Scientist: The target is the YchJ-like middle NTF2-like domain-containing protein from Microbacterium.

Target sequence: MTRSSCDCDTGRRYADCCEPFHTVAAHAGTPVELMRSRYSAFARGLNDYLVATWHPGTLPGEIVTDPSVQWTALEIIDAPEPTPRRGIVEFVAHYREGGRDAQLHERSRFVFQSARWWYLDGEHSSS

Starting nanobody, numbered sequentially along the chain: DVQLVESGGGLVQPGGSLRLSCAASESIFSVDVMAWYRQGPGEQRELVAVIPLPGLLIYADSVKGRFTISRDNAKNMVYLLMSNLRPEDTAVYYCNRYGKDPWGQGTQVTVSS

Computed backbone of the complex, before any changes:
Amino acid sequence: MTRSSCDCDTGRRYADCCEPFHTVAAHAGTPVELMRSRYSAFARGLNDYLVATWHPGTLPGEIVTDPSVQWTALEIIDAPEPTPRRGIVEFVAHYREGGRDAQLHERSRFVFQSARWWYLDGEHSSS
Amino acid sequence: DVQLVESGGGLVQPGGSLRLSCAASESIFSVDVMAWYRQGPGEQRELVAVIPLPGLLIYADSVKGRFTISRDNAKNMVYLLMSNLRPEDTAVYYCNRYGKDPWGQGTQVTVSS
């Protein structure tokens, strides 16, 4: 694979953006950073990373990324300053499925616990 | 009210495969959480597989690696591809909007040795 910008649309190389989180060289330091790293993990099919960053109390079971969904872009809508223990990130993720373009609008909740940020869950809209 | 009609069940030998289909009477929106459930003789209905979000699939431990859920929103269809079937998979299978009424009649799958 040729060297390219990270999936999460920061404009940085993957090796300098999400890869350190995916290889557990570092933990994401903010909810936005964690959300971007999880988006990149979805795009790359990194199931173990998604499980490892999902809060154990909200992890829904045996998760599998669906390779028939091709993630194409990420847009952060809102990322208010987190409190010491809680954060919110609202985003639109663009994807292609069955030859059709679509998008997922999610407002994700995060919690800081055991010295790291965890993904809790998200609210979705059909607009 | 969305009507859901399951089909594709039947009698199959252990190790065999079946593909279940679920036809919806109306558009299934991309954000609707679609799932397959099953109910064996004398048992409670249990979740088998679900598509909670685009790009994410969730399976019961008992079917991991053997069953595949998918959907085709353009055709208002949800599918369950079952492989390496076991007698324990014998049940009536239902597709459903993640536990919401109404439920269809289901489709019987029988795995007999």
């Amino acid at each position: 694979m040729t060297r390219s910008s990270c999936d999460c649309d920061t404009g940085r190389r993957y090796a300098d953006c999400c890869e350190p989180f995916h290889t557990v060289a570092a933990h994401a330091g903010t909810p936005v950073e964690l959300m971007r790293s999880r988006y990149s993990a979805f795009a790359r099919g990194l199931n173990d990373y998604l499980v490892a960053t999902w809060h154990p109390g909200t992890l829904p079971g045996e998760i599998v990324t669906d390779p028939s969904v091709q993630w194409t872009a990420l847009e952060i809508i809102d990322a208010p300053e987190p409190t010491p223990r809680r954060g919110i990130v609202e985003f639109v993720a663009h994807y292609r499925e069955g030859g059709r373009d679509a998008q997922l609008h999610e407002r994700s909740r995060f919690v800081f616990q055991s010295a790291r940020w965890w993904y809790l869950d998200g609210e979705h809209s059909s607009s | 009210d969305v009507q859901l009609v399951e089909s594709g069940g039947g009698l199959v030998q252990p190790g065999g495969s079946l593909r279940l289909s679920c036809a919806a009477s109306e558009s299934i929106f991309s954000v609707d959480v679609m799932a397959w459930y099953r109910q064996g003789p004398g048992e409670q209905r249990e979740l088998v597989a679900v598509i909670p979000l685009p790009g994410l699939l969730i399976y019961a431990d008992s079917v991991k690696g053997r069953f595949t859920i998918s959907r085709d929103n353009a055709k208002n269809m949800v599918y369950l591809l079952m492989s390496n079937l076991r007698p324990e998979d014998t049940a009536v299978y239902y597709c459903n909007r993640y536990g919401k009424d109404p439920w269809g009649q289901g489709t019987q799958v029988t795995v007999s040795s």

Every structure and binding outcome here is predicted, and none is measured.

So if I introduce Ile28Leu/Pro54Val into the binder, does binding go down?

Colleague: Yes, predicted binding drops sharply. Pro54 in CDR2 rests against the target's Trp71, Tyr95 and Leu104, while Ile28 in CDR1 has no lasting contact. The variant has no reliable pose, so the cause is unclear.

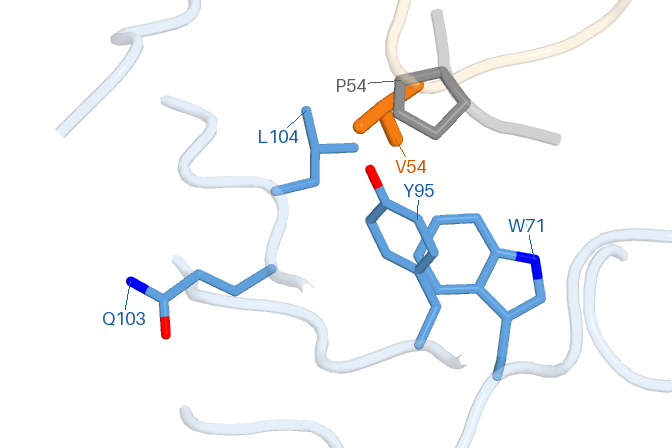
Pro54Val overlaid on the earlier pose, with the old side chain gray, the new orange, and target Trp71, Tyr95 and Leu104 blue. Only one of the repeated predictions is pictured each time, with dashes for its possible hydrogen bonds; the description keeps to bonds found in a majority of the models.

Scientist: Tell me whether Val31Ile/Asp32Asn affects binding.

Colleague: It seems to: predicted binding weakens. In CDR1, Val31 only grazes target Ser126, and Asp32 has no regular partner. Those sparse contacts don't explain the loss, and the variant cannot be placed confidently.

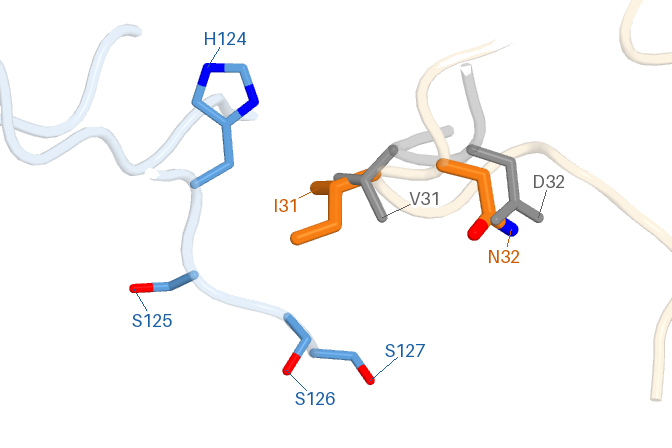
Val31Ile/Asp32Asn near target His124 and Ser126.

Scientist: Would Leu53Ser/Pro54Val be worth keeping?

Colleague: Yes, predicted binding improves greatly, making this the running best. Ser53 only brushes target His124, which leucine leaned on, and binder Tyr59 loses its backbone hydrogen bond to target Glu62. Val54, however, holds the target's Trp71, Tyr95 and Leu104 and also reaches Val69. Since valine fares badly in the first step, it may suit this hydrophobic patch only beside a smaller residue 53, though neither substitution is isolated.

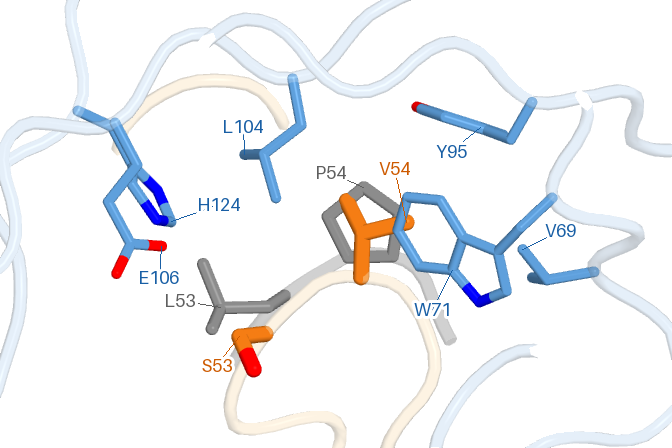
Leu53Ser/Pro54Val with target Val69, Trp71, Tyr95, Leu104 and His124.

Scientist: I'm thinking about Phe29Ser/Val31Thr/Tyr98Lys/Asp101Ser on top of that. Worth it?

Colleague: Probably, yes. A gain is predicted, and all four join the running best. Thr31 sits against target His124, where valine just skimmed target Ser126. Position 29 and CDR3 positions 98 and 101 lack steady contacts before and after. A small polar side chain may suit the histidine, but the credit belongs to the set.

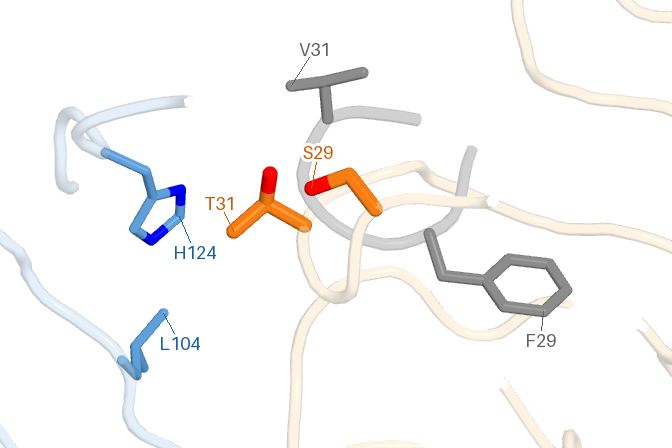
Phe29Ser/Val31Thr near target Leu104 and His124, with the old binder overlaid on the new pose.

Scientist: If I introduce Leu56Tyr/Leu57Ile, does binding go down?

Colleague: Yes, a steep drop is predicted, with no dependable pose. Leu56 nestles among the target's Phe42, Trp54, Ile63 and Thr65. Leu57 lies against target Asp66 and shares a backbone hydrogen bond with target Val64. Tyrosine may be too bulky for Leu56's largely nonpolar site.

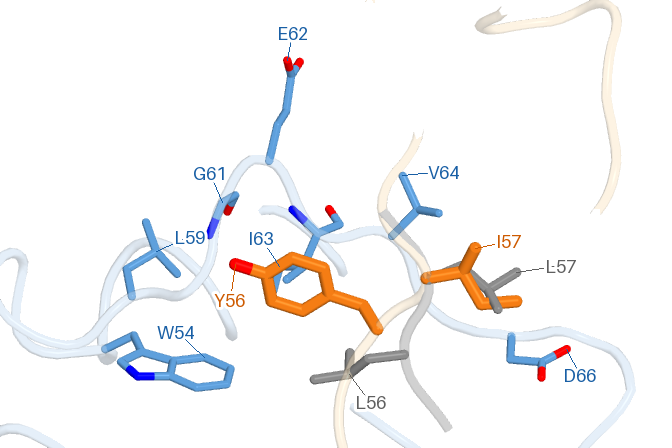
Leu56Tyr/Leu57Ile overlaid on the earlier pose, near target Trp54, Ile63 and Val64.

Scientist: Tell me whether Gly55Leu/Tyr59Phe affects binding.

Colleague: It seems to: modelled binding weakens greatly, and the pose becomes uncertain. Gly55 makes a backbone hydrogen bond with target Asp66, whereas Tyr59 now has no steady contact. Leucine could crowd that close backbone approach.

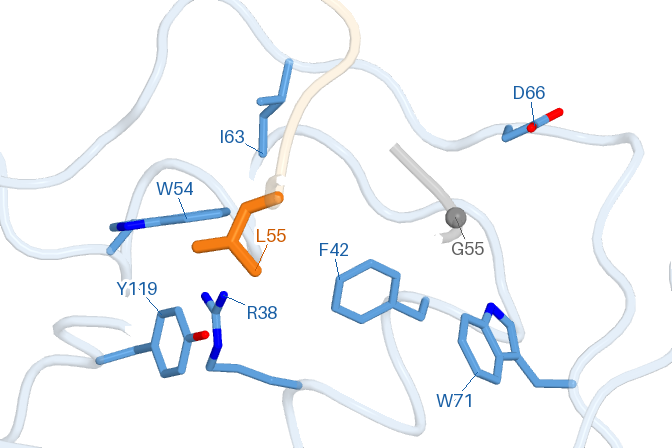
Gly55Leu overlaid on the earlier pose, near target Phe42, Asp66 and Trp71.

Scientist: Would Gly55Ala/Ile58Leu be worth keeping?

Colleague: No, predicted binding declines. Ala55 keeps the bond to target Asp66 and adds contact with the target's Phe42, Val69 and Trp71. Leu58, like isoleucine, covers target Pro60, Gly61 and Ile63, and binder Pro52 now meets target Pro60. The contacts don't explain the decline, but they show that extra packing need not help.

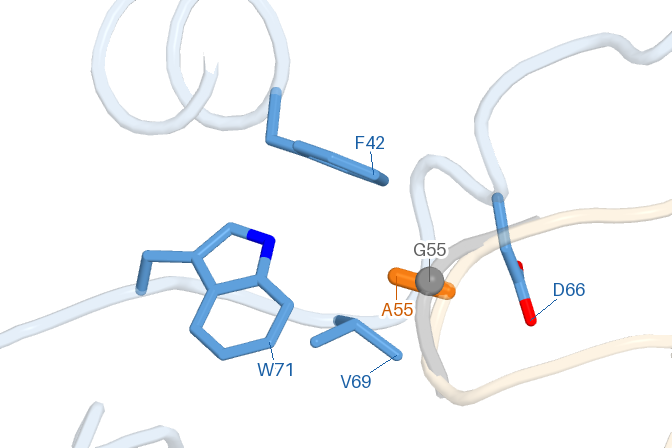
Gly55Ala with target Phe42, Asp66, Val69 and Trp71.

Scientist: I'm thinking about Gly55Ser/Leu57Val. Worth it?

Colleague: Probably not; binding is predicted to fall heavily, and no clear pose emerges. Both original residues pair through their backbones with the target's Val64 to Asp66 stretch. Replacing flexible glycine or shortening leucine might unsettle that pairing.

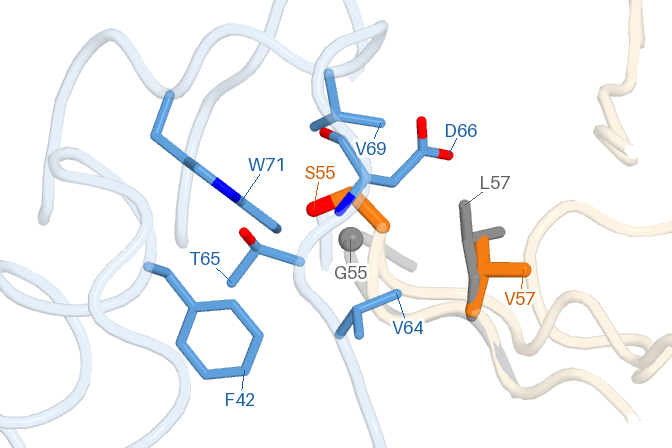
Gly55Ser/Leu57Val overlaid on the earlier pose, near target Val64, Thr65 and Asp66.

Scientist: If I introduce Gly55Glu/Leu56Phe/Leu57Val/Ile58Thr, does binding go down?

Colleague: Yes, predicted binding plunges, leaving no trustworthy pose. This rewrites the segment gripping the target's Pro60 to Asp66 loop. Glutamate might repel target Asp66, and threonine offers less hydrophobic surface, but their effects cannot be separated from the rest.

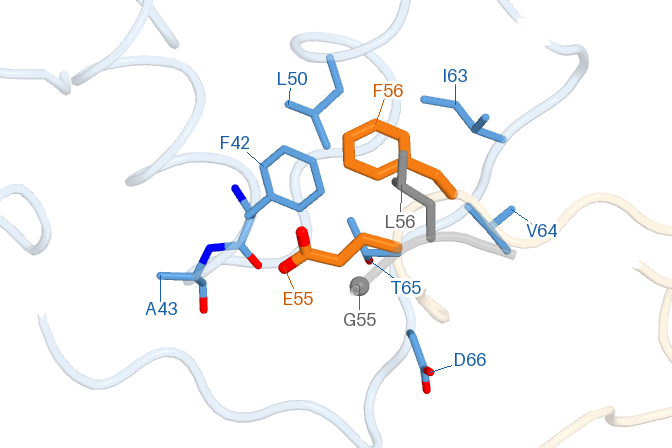
Gly55Glu/Leu56Phe overlaid on the earlier pose, near target Phe42, Ile63 and Asp66.

Scientist: Tell me whether Gly55Leu/Leu57Met/Ile58Phe/Tyr59Phe affects binding.

Colleague: It seems to: computed binding is far weaker. Larger side chains at 55 and 58 could push CDR2 off that same target loop, although without a credible pose this remains a guess.

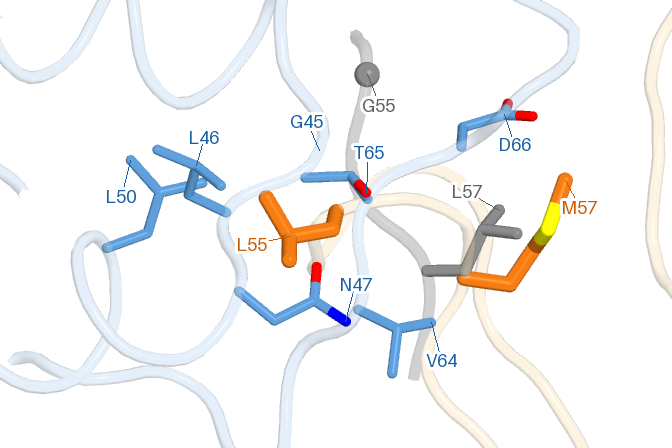
Gly55Leu/Leu57Met overlaid on the earlier pose, near target Leu50, Val64 and Asp66.

Scientist: Would Val33Thr/Val54Pro/Ile58Asn/Lys98Arg be worth keeping?

Colleague: No, predicted binding declines sharply. Pro54 loses target Trp71, Leu56 loses target Thr65, and Asn58 trades isoleucine's packing for a hydrogen bond to the backbone of target Pro60. Positions 33 and 98 still lack steady contacts. Ser30 gains a hydrogen bond to target Tyr95 and Leu57 now presses on target Val64, but these apparently cannot repay the lost packing.

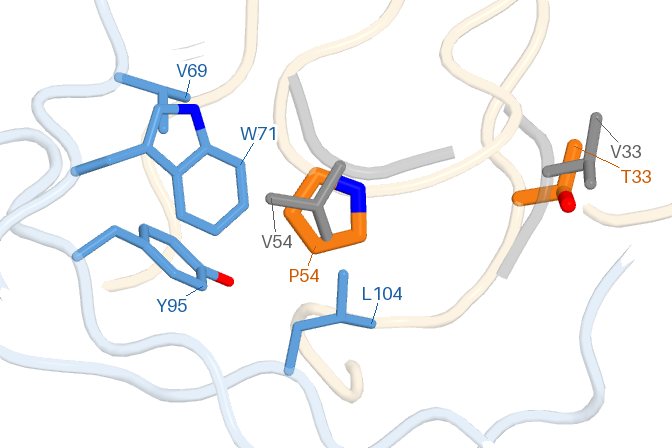
Val33Thr/Val54Pro with target Trp71, Tyr95 and Leu104.

Scientist: I'm thinking about Val54Phe/Gly55Ser/Leu57Gly/Ile58Pro. Worth it?

Colleague: Probably not; a large fall is predicted, and the pose is unresolved. Glycine removes the side chain lying on target Asp66, while proline constrains the backbone beside the bond to target Val64. Either could distort CDR2.

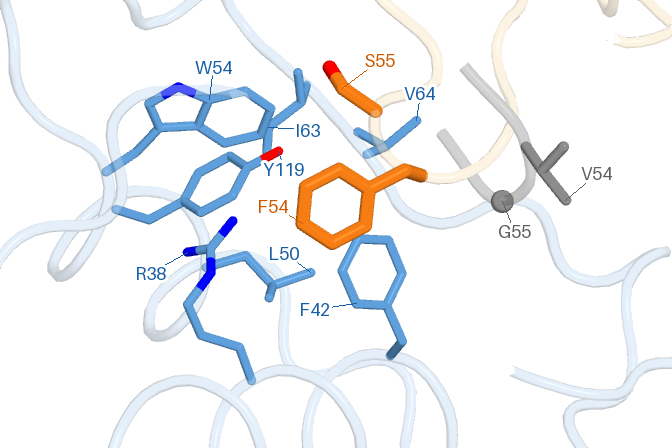
Val54Phe/Gly55Ser overlaid on the earlier pose, near target Phe42, Trp54 and Ile63.

Scientist: If I introduce Leu56Ile/Leu57Ile, does binding go down?

Colleague: Yes, it is predicted to drop. Ile57 preserves leucine's contacts, and Ile56 keeps the target's Phe42, Trp54 and Ile63 but loses Thr65. These isomers are similarly hydrophobic, so where the side chain branches probably matters.

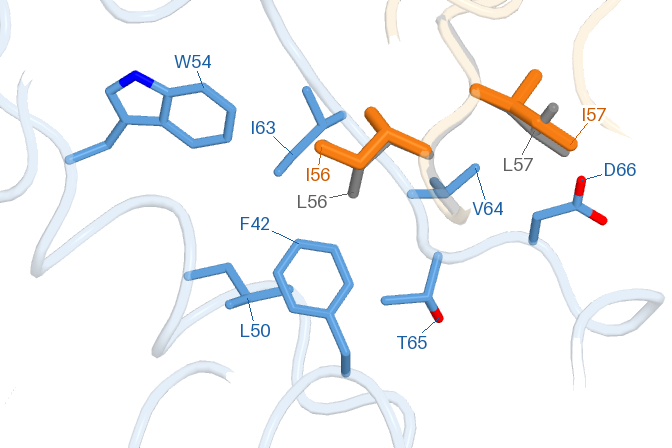
Leu56Ile/Leu57Ile with target Phe42, Trp54, Ile63 and Thr65.

Scientist: Tell me whether Val54Tyr/Leu57Phe affects binding.

Colleague: It seems to: predicted binding weakens greatly, with no convincing pose. Aromatic rings may not fit where Val54 meets target Trp71, Tyr95 and Leu104, or where Leu57 meets target Asp66.

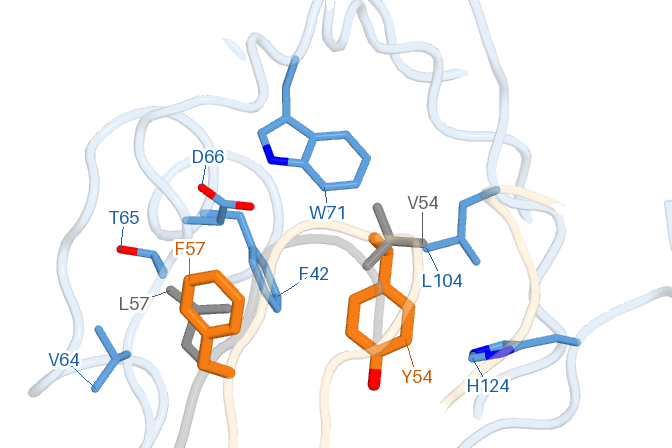
Val54Tyr/Leu57Phe with target Asp66, Trp71 and Leu104.

Scientist: Would Thr31Ser/Val54Thr be worth keeping?

Colleague: No, modelled binding declines steeply, and the placement is unreliable. Serine removes a methyl from the residue touching target His124. Threonine keeps valine's shape but brings a hydroxyl to the hydrophobic patch, where burying it could be costly.

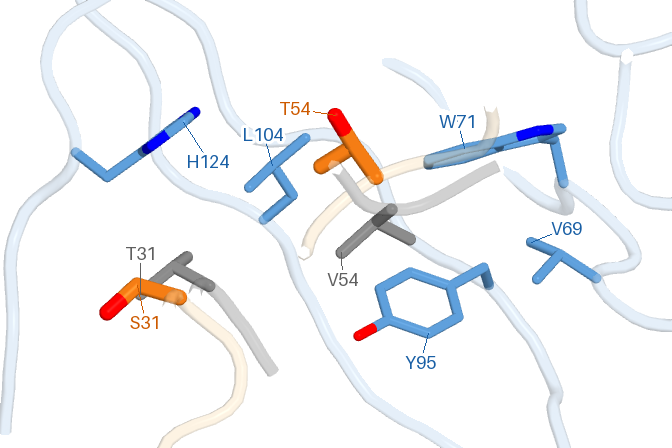
Thr31Ser/Val54Thr overlaid on the earlier pose, near target Trp71, Leu104 and His124.

Scientist: I'm thinking about Ser30Thr/Leu56Phe. Worth it?

Colleague: Probably not; binding is predicted to fall a long way. Thr30 grazes target Tyr95, as serine does, and also Gln103. Phe56 retains the target's Phe42, Trp54 and Ile63 but exchanges Thr65 for Leu50. The ring enters the site, yet perhaps fits it less well.

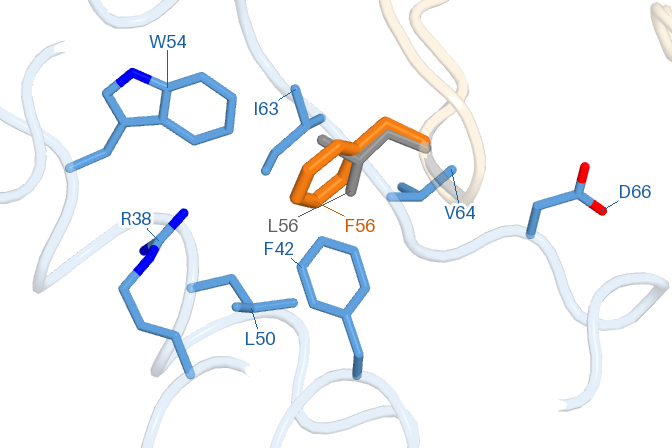
Leu56Phe with target Phe42, Leu50, Trp54 and Ile63.

Scientist: If I introduce Val54Pro/Lys98Asp, does binding go down?

Colleague: Yes, predicted binding drops. Pro54 touches the same target residues as valine, and position 98 stays without a steady partner. Framework Lys64 gains packing against target Glu62, but Leu56 loses target Thr65 and Ile58 loses target Gly61. Proline may subtly shift CDR2, though the charge reversal could also contribute.

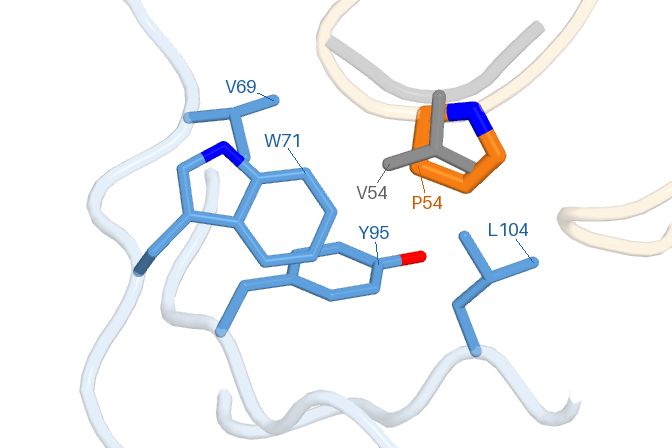
Val54Pro with target Trp71, Tyr95 and Leu104.

Scientist: Which design is best overall?

Colleague: The running best from the fourth step, carrying Phe29Ser/Val31Thr/Leu53Ser/Pro54Val/Tyr98Lys/Asp101Ser. It is predicted to bind far better than the start, with moderate confidence in its interface.

Final sequence: DVQLVESGGGLVQPGGSLRLSCAASESISSTDVMAWYRQGPGEQRELVAVIPSVGLLIYADSVKGRFTISRDNAKNMVYLLMSNLRPEDTAVYYCNRKGKSPWGQGTQVTVSS

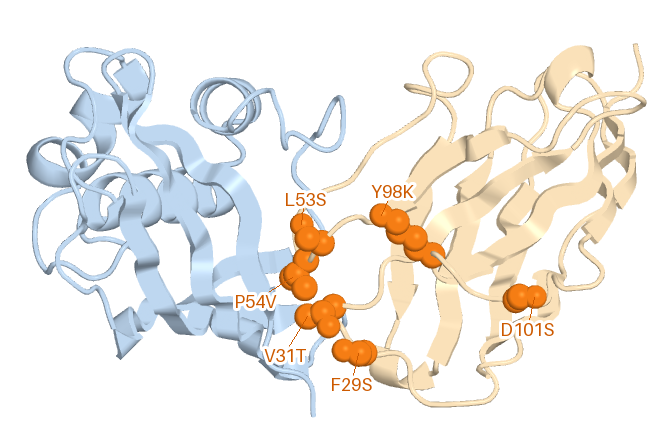
The final complex, with the target pale blue, the binder pale orange and side chains that differ from the start as orange spheres.

Scientist: What does this target want from a binder?

Colleague: The predictions favor a CDR2 that combines backbone pairing with modestly sized aliphatic side chains. Gly55 and Leu57 hydrogen-bond to the backbones of target Asp66 and Val64. Val54, alongside Ser53, covers target Trp71, Tyr95 and Leu104. Leu56 fits among target Phe42, Trp54, Ile63 and Thr65, and Ile58 lies over target Pro60, Gly61 and Ile63. Around that core, Thr31 meets target His124, while in the framework Lys64 forms a salt bridge with target Glu62 and Ala74 touches target Arg100.

Although these lessons come from combined substitutions, the predictions favor keeping the binder's Gly55, Leu56 and Leu57, and avoiding aromatic rings, polar replacements and proline across positions 54 to 58.